# Nanobody mutations at the surface of UPF0102 protein HUE56_10815

The target is the bacterial UPF0102 protein HUE56_10815: MTDLDARRLRAESLGRRAEALCRLSLRLRGYRILASRLRTPMGEIDIVAKRGKTIAIVEVKARGDWDTANEALNARQRGRLARAAHAFLGANPRYAGYVLRFDVMLVTPWAWPRHLVDAWRL

The starting nanobody, numbered sequentially along its chain, is: QLQLVESGGGLVQAGGSLRLSCTASGSTYSMGWFRQGPGKEREFVAYIFWSNGDTYYADSVKGRFTISRDNAKNTLYLQMNSLKSEDTAVYYCAALTSGYNAKAVWGKGTRVTVSS

A model of the two together, with the target as the first chain:
Amino acid sequence: MTDLDARRLRAESLGRRAEALCRLSLRLRGYRILASRLRTPMGEIDIVAKRGKTIAIVEVKARGDWDTANEALNARQRGRLARAAHAFLGANPRYAGYVLRFDVMLVTPWAWPRHLVDAWRL
Amino acid sequence: QLQLVESGGGLVQAGGSLRLSCTASGSTYSMGWFRQGPGKEREFVAYIFWSNGDTYYADSVKGRFTISRDNAKNTLYLQMNSLKSEDTAVYYCAALTSGYNAKAVWGKGTRVTVSS
């Protein structure tokens, strides 16, 4: 096994752990996970979660990426998430009338995920 | 509350055309058309972002359908050309609202029947 292969495998394992911690954090906060890595005809959503009459569309990001994100990249990602959220609701009419909220969860290797509720609005 | 009113549905022969309209009672972030065929789930047809006019289409309608808007009339259009029997469905106008408590809003739908 090369040193590069070992580093890649460790990075993938840390990514899977971070996503699992995000789901655990949401459950502990009273959310029900409706989907993970959801593919829709109009884009992918990392986590779809529900609490009460709110559907949270959650994007999981490394803290460094969030700190360095610029407006152009964020605007494109926001548009993708809006389209994907609408596709999800089209396929799940029982959630008609629910409030959509767009959240970010920031992950780091050594810390509990930070949940940025209502990170942007449409 | 935002309201969406569709019109323009009807019976048309295959190869024909129809234009659907949807008037919104207020501002939207984005609007689109979805459809639900017999025994099928509601599916994406076409979508437009209100602020910049960017458009998106399902693969099954590309080249045949055109989504457009009239900002002054707060009205969304779907021009449907070269209609096929597979396009038979109830067509729903849809919108995402902006700001605090964003929601998906749906019209009551307008029926399109394509006969062979």

All structures and effects described here are model predictions, and none has been checked by experiment.

## CDR3 and the target's strand

The variant p.Leu96Met, in the nanobody's CDR3 loop, is predicted to leave binding about the same. Leucine rests against target Ala82, His86 and Leu122; methionine keeps the latter two and trades Ala82 for Leu100. One hydrophobic contact seems to replace another, and the starting design remains the parent sequence.

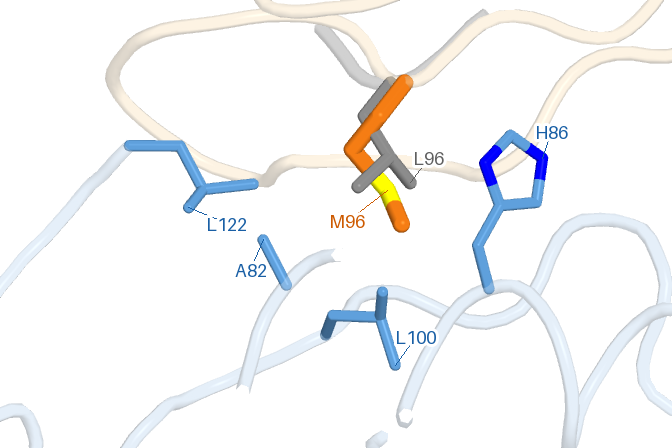
The p.Leu96Met site, with the old side chain gray, the new one orange, and target Ala82, His86, Leu100 and Leu122 blue. In every panel, a dashed line is a polar contact in that particular model; a bond that most other predictions lack is treated as absent in the text.

Further along CDR3, p.Asn101Gly is predicted to improve binding and joins the parent sequence. Asparagine lies against target Val99, whereas glycine only grazes Val99 and Leu100, and nanobody Ser98 loses target Leu122. These thinner contacts do not explain the gain, although glycine's backbone freedom may help the loop settle.

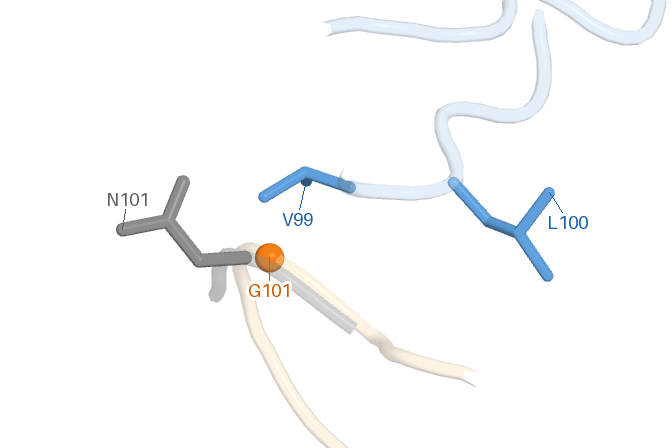
Mutation p.Asn101Gly beside target Val99 and Leu100.

On either side of that glycine, p.Tyr100Arg/p.Ala102Val is expected to reduce affinity sharply. Arginine loses tyrosine's contact with target Arg121, which could repel it. Valine retains alanine's backbone hydrogen bond to target Leu100 and contact with Leu122, adding packing against Leu100. Its branched side chain might strain this backbone pairing, but the mutations cannot be separated here.

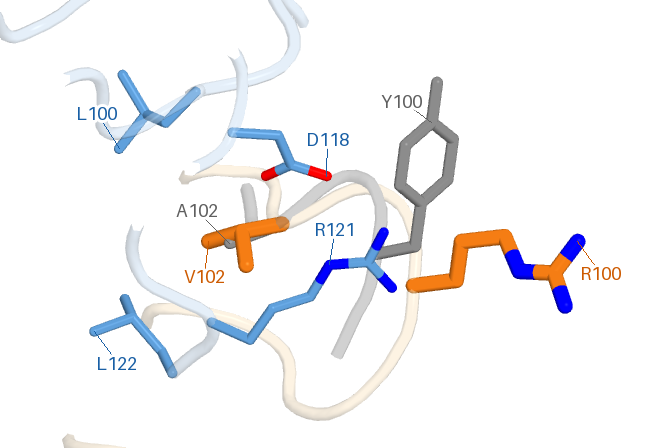
Mutations p.Tyr100Arg/p.Ala102Val with target Leu100, Asp118, Arg121 and Leu122.

## CDR2 and the target's helix

The CDR2 variant p.Phe49Gln/p.Ser51Lys is predicted to bind more tightly and becomes the parent sequence. Phenylalanine's contacts with target Gly79 and Arg83 disappear, and neither new residue steadily touches the target. Elsewhere, nanobody Ser30 replaces Tyr47 in hydrogen bonding to target His86, while nanobody Leu96 moves from target Ala82 to Leu100 and nanobody Ser98 regains target Leu122. The benefit may come from this reseating, with neither mutation creditable alone.

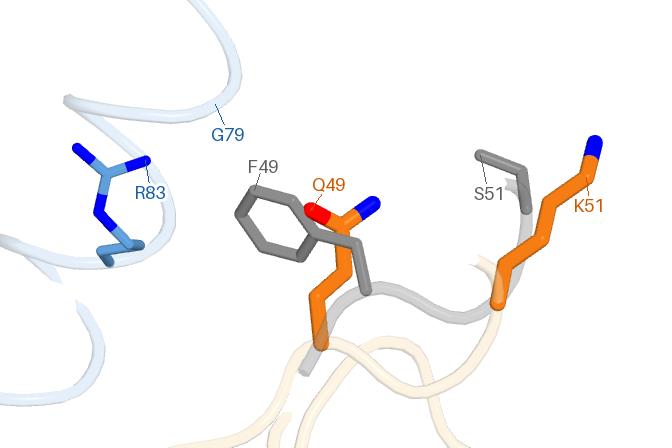
Mutations p.Phe49Gln/p.Ser51Lys with target Gly79 and Arg83.

At the start of CDR2, p.Tyr47His makes little difference to predicted affinity and is not kept. Tyrosine spans target Met42, Arg83 and His86; histidine reaches only Arg83. Nanobody Ser30 loses its hydrogen bond, but new contacts, including nanobody Trp106 against target His86, may compensate.

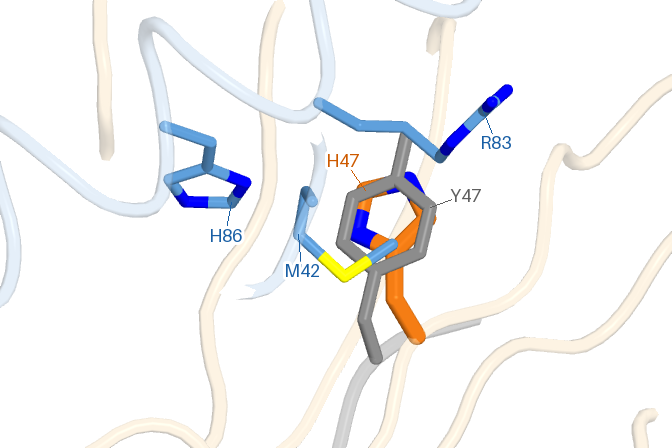
Mutation p.Tyr47His near target Met42, Arg83 and His86.

## The flanks of CDR3 and CDR2

In CDR3, p.Lys103Ile is predicted to impair binding. Lysine leans on target Val99, while isoleucine only brushes Tyr98 and Val99, and the bond from nanobody Ser30 to target His86 is lost. A long, flexible side chain may reach this strand more easily than a short, branched one.

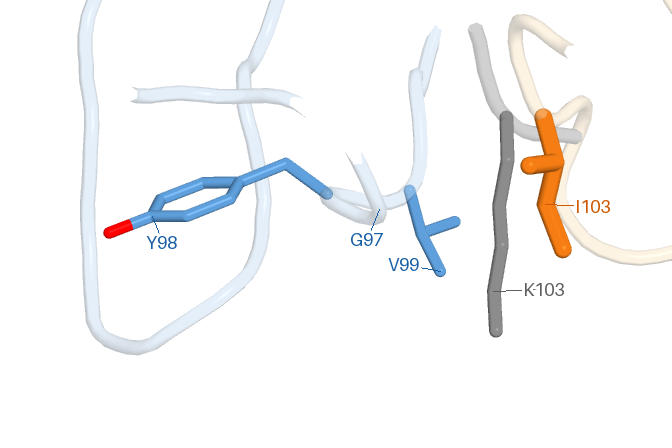
Mutation p.Lys103Ile alongside target Gly97, Tyr98 and Val99.

Expected affinity holds steady with p.Tyr56Val, just beyond CDR2. Valine keeps the contact with target Met42 but gives up tyrosine's packing and hydrogen bond with Arg83. Those interactions appear dispensable here, though the parent sequence retains tyrosine.

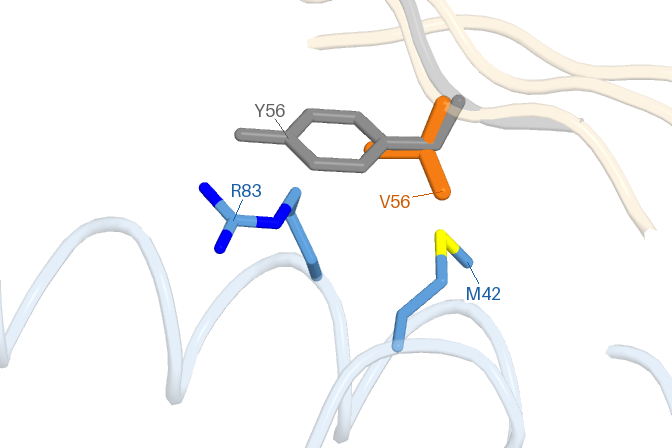
Mutation p.Tyr56Val with target Met42 and Arg83.

Near the end of CDR3, p.Ala104Val is expected to enhance affinity and is carried forward. Alanine touches only target Leu89, whereas valine also reaches His86, plausibly filling spare room against the helix. Nanobody Leu96 shifts back from target Leu100 to Ala82, and nanobody Lys103 leaves target Val99, so that lysine contact seems inessential.

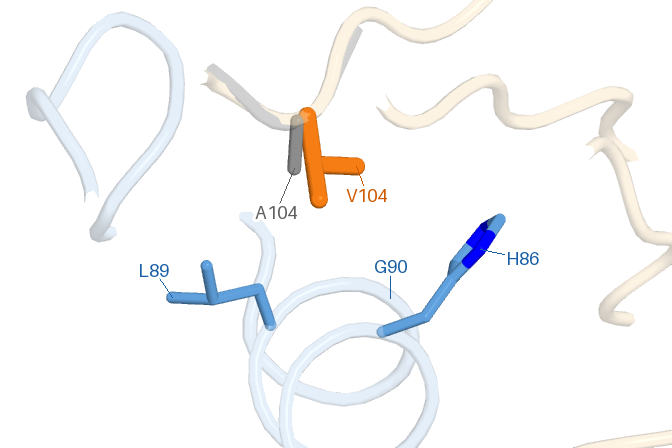
Mutation p.Ala104Val beside target His86, Leu89 and Gly90.

## Around target His86

The CDR1 mutation p.Ser30Asn is predicted to impair binding severely. Serine hydrogen bonds to target His86, but with asparagine the complex cannot be modelled reliably. The larger amide may not fit where the small hydroxyl does.

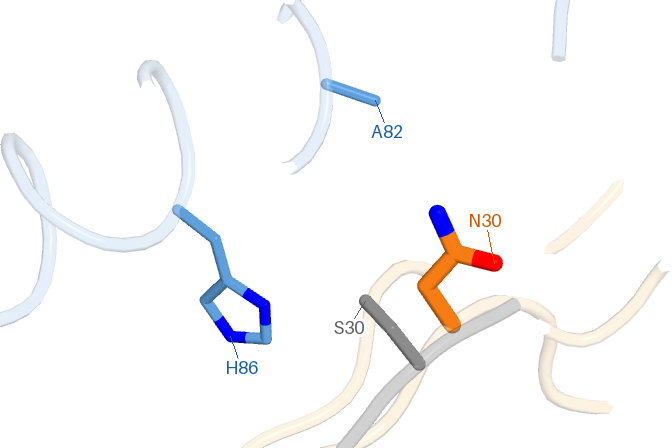
Mutation p.Ser30Asn near target Ala82 and His86.

With p.Tyr47Thr, predicted binding is essentially unchanged, and the parent sequence stands. Threonine loses target Arg83 and only skims Met42 and His86, while nanobody Arg42 picks up target Ala91. As with histidine, the tyrosine side chain appears unnecessary.

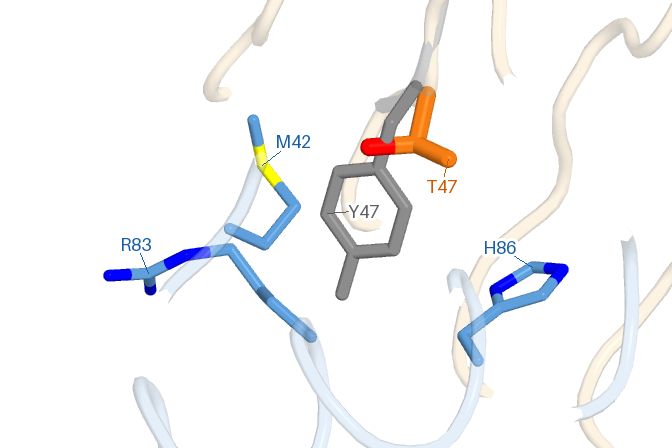
Mutation p.Tyr47Thr with target Met42, Arg83 and His86.

Just after CDR1, p.Gly32Arg is expected to reduce affinity greatly. Glycine sits at the edge of contact with target His86, and the arginine variant has no dependable binding geometry. A long, charged side chain probably finds no room against the helix.

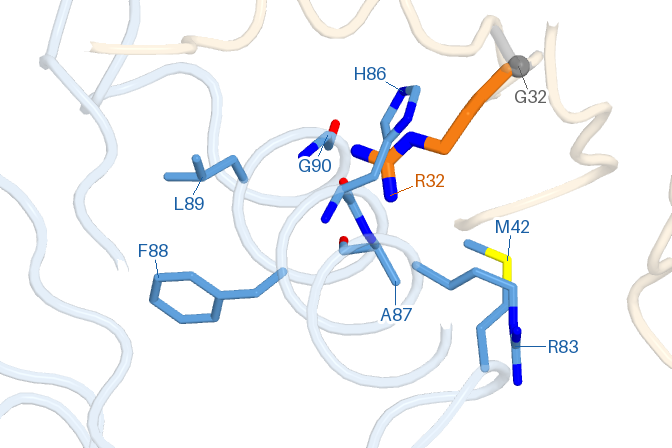
Variant p.Gly32Arg laid onto the parent's pose, with target Met42, Arg83 and His86 through Gly90.

The variant p.Tyr29Ala/p.Tyr56Glu is predicted to bind far more weakly. In the parent, CDR1 Tyr29 bridges target Ala82 and Leu122, and nanobody Tyr56 engages target Met42 and Arg83; the variant cannot be placed with confidence. Since valine was tolerated at position 56, the likelier causes are losing the ring at 29, adding a charge at 56, or both.

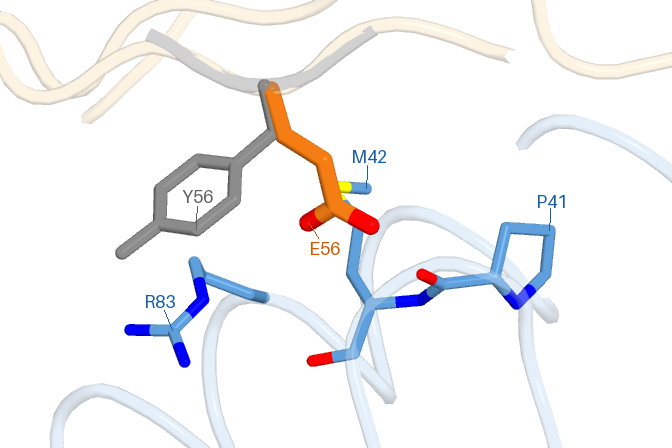
Mutation p.Tyr56Glu, with the variant laid onto the parent's pose, near target Pro41, Met42 and Arg83.

## CDR1 and the middle of CDR3

Combining p.Ser30Gly/p.Tyr100Arg leaves expected affinity much the same, and neither mutation is kept. Glycine gives up the hydrogen bond to target His86, suggesting that small size matters more here than the hydroxyl. Arginine, like tyrosine, lies against target Arg121, despite their like charges. This tolerance casts suspicion on p.Ala102Val in the earlier pair, though the parent sequence has since changed.

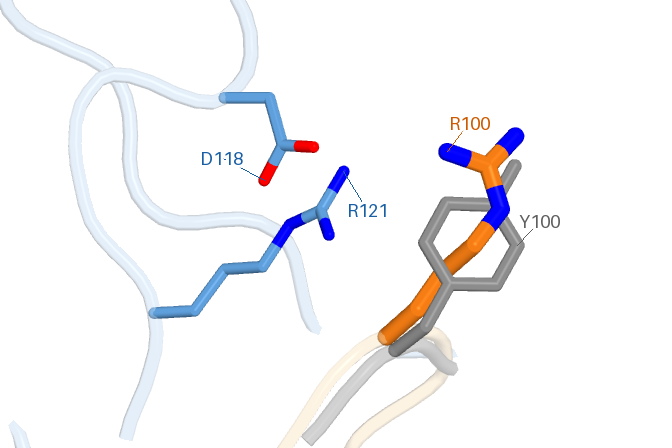
Mutation p.Tyr100Arg beside target Asp118 and Arg121.

In CDR1, p.Met31Asn is predicted to impair binding greatly. Both residues make only glancing contact with target His86, so the interface offers no explanation. Methionine here usually points into an antibody domain's core, where a polar replacement could unsettle the loop's support.

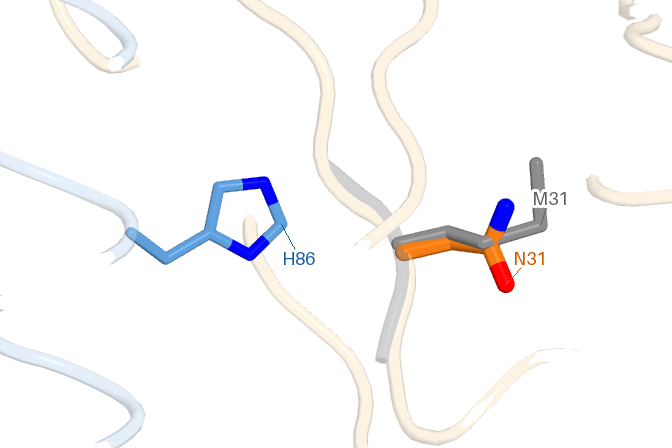
Mutation p.Met31Asn near target His86.

The variant p.Ser30Gly/p.Gly101Asn is predicted to bind about as well as the parent sequence, which stays in place. The hydrogen bond from position 30 to target His86 goes, while the restored asparagine makes fuller contact with target Val99. Nanobody Ala94 replaces Leu96 against target His86, and these exchanges may balance out.

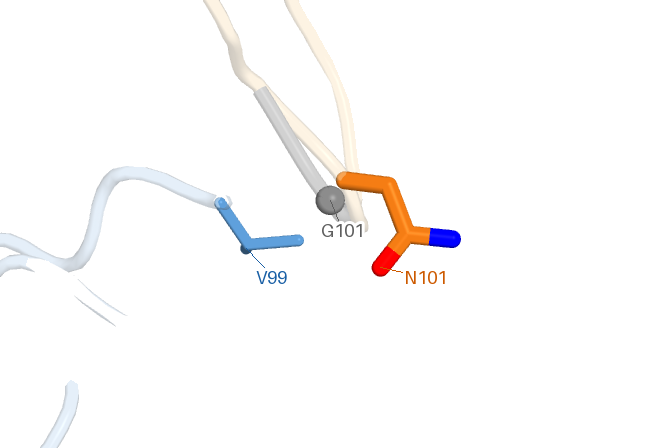
Mutation p.Gly101Asn with target Val99.

## The helix face and its neighbouring strand

At the base of CDR2, p.Tyr47Leu is expected to enhance affinity and enters the parent sequence. Leucine lets go of target Met42 but holds both Arg83 and His86, which neither histidine nor threonine managed. A compact hydrophobic side chain may suit this helix face. Nanobody Arg42 also gains target Ala91, although it did so with threonine without benefit.

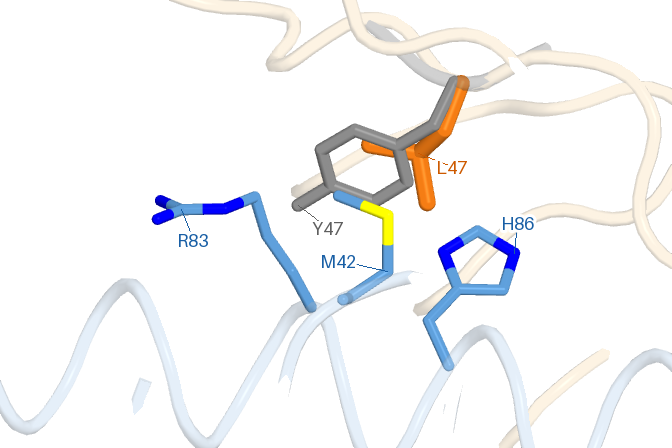
Mutation p.Tyr47Leu among target Met42, Arg83 and His86.

On this parent, p.Ser30Asn is predicted to bind much more weakly. Serine's hydrogen bond to target His86 again gives way to an uncertain complex, supporting the idea that space here is tight.

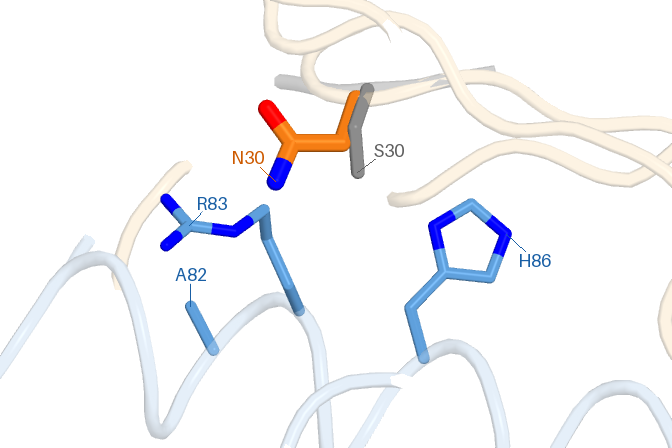
Variant p.Ser30Asn laid onto the parent's pose, with target Ala82, Arg83 and His86.

With nanobody Leu47 present, p.Ser30Gly/p.Gly101Asn is expected to reduce affinity sharply. The hydrogen bond to target His86 and the light touch on Val99 are lost, neither new residue makes a lasting contact, and the nanobody shifts position. The same pair was tolerated alongside nanobody Tyr47, so the larger ring may have helped hold the orientation.

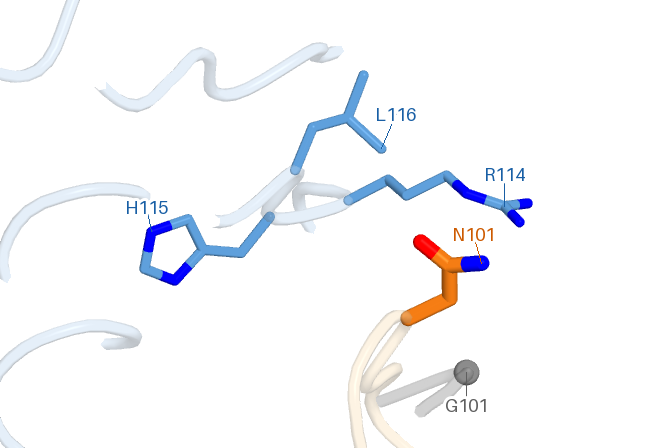
Mutation p.Gly101Asn, with the parent laid onto the new pose, near target Arg114, His115 and Leu116.

## What this target wants from a binder

The best design carries p.Tyr47Leu/p.Phe49Gln/p.Ser51Lys/p.Asn101Gly/p.Ala104Val. Its interface is modelled with confidence, and it is predicted to bind far more tightly than the starting nanobody.

Its sequence is: QLQLVESGGGLVQAGGSLRLSCTASGSTYSMGWFRQGPGKEREFVALIQWKNGDTYYADSVKGRFTISRDNAKNTLYLQMNSLKSEDTAVYYCAALTSGYGAKVVWGKGTRVTVSS

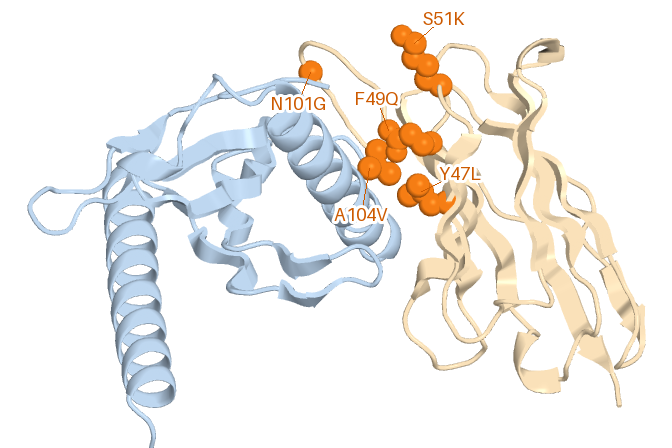
The whole final complex, with the target pale blue, the nanobody pale orange and the mutated side chains as orange spheres.

The predictions favor a hydrophobic surface fitted around target His86 and its helix. Nanobody Phe34, Leu47, Leu96 and Val104 surround the histidine, while nanobody Ser30 and the Ala94 backbone hydrogen bond to it. Medium-sized aliphatic side chains suit positions 47 and 104, and nanobody Trp106 extends the packing over target Leu89 and Gly90.

Beside the helix, nanobody Ala102 pairs its backbone with target Leu100, and nanobody Tyr29, Leu96 and Ser98 gather around target Leu122. The models favor glycine at nanobody position 101, lysine over isoleucine at 103, and Gln49 with Lys51 as a pair. Valine at 56 and methionine at 96 appear tolerated.

The predictions argue against enlarging nanobody Ser30 or Gly32, or making Met31 polar. The pairs p.Tyr29Ala/p.Tyr56Glu and p.Tyr100Arg/p.Ala102Val are also disfavored. So is p.Ser30Gly/p.Gly101Asn once Leu47 is present, a reminder that mutations tolerated in one parent sequence need reassessing in the next.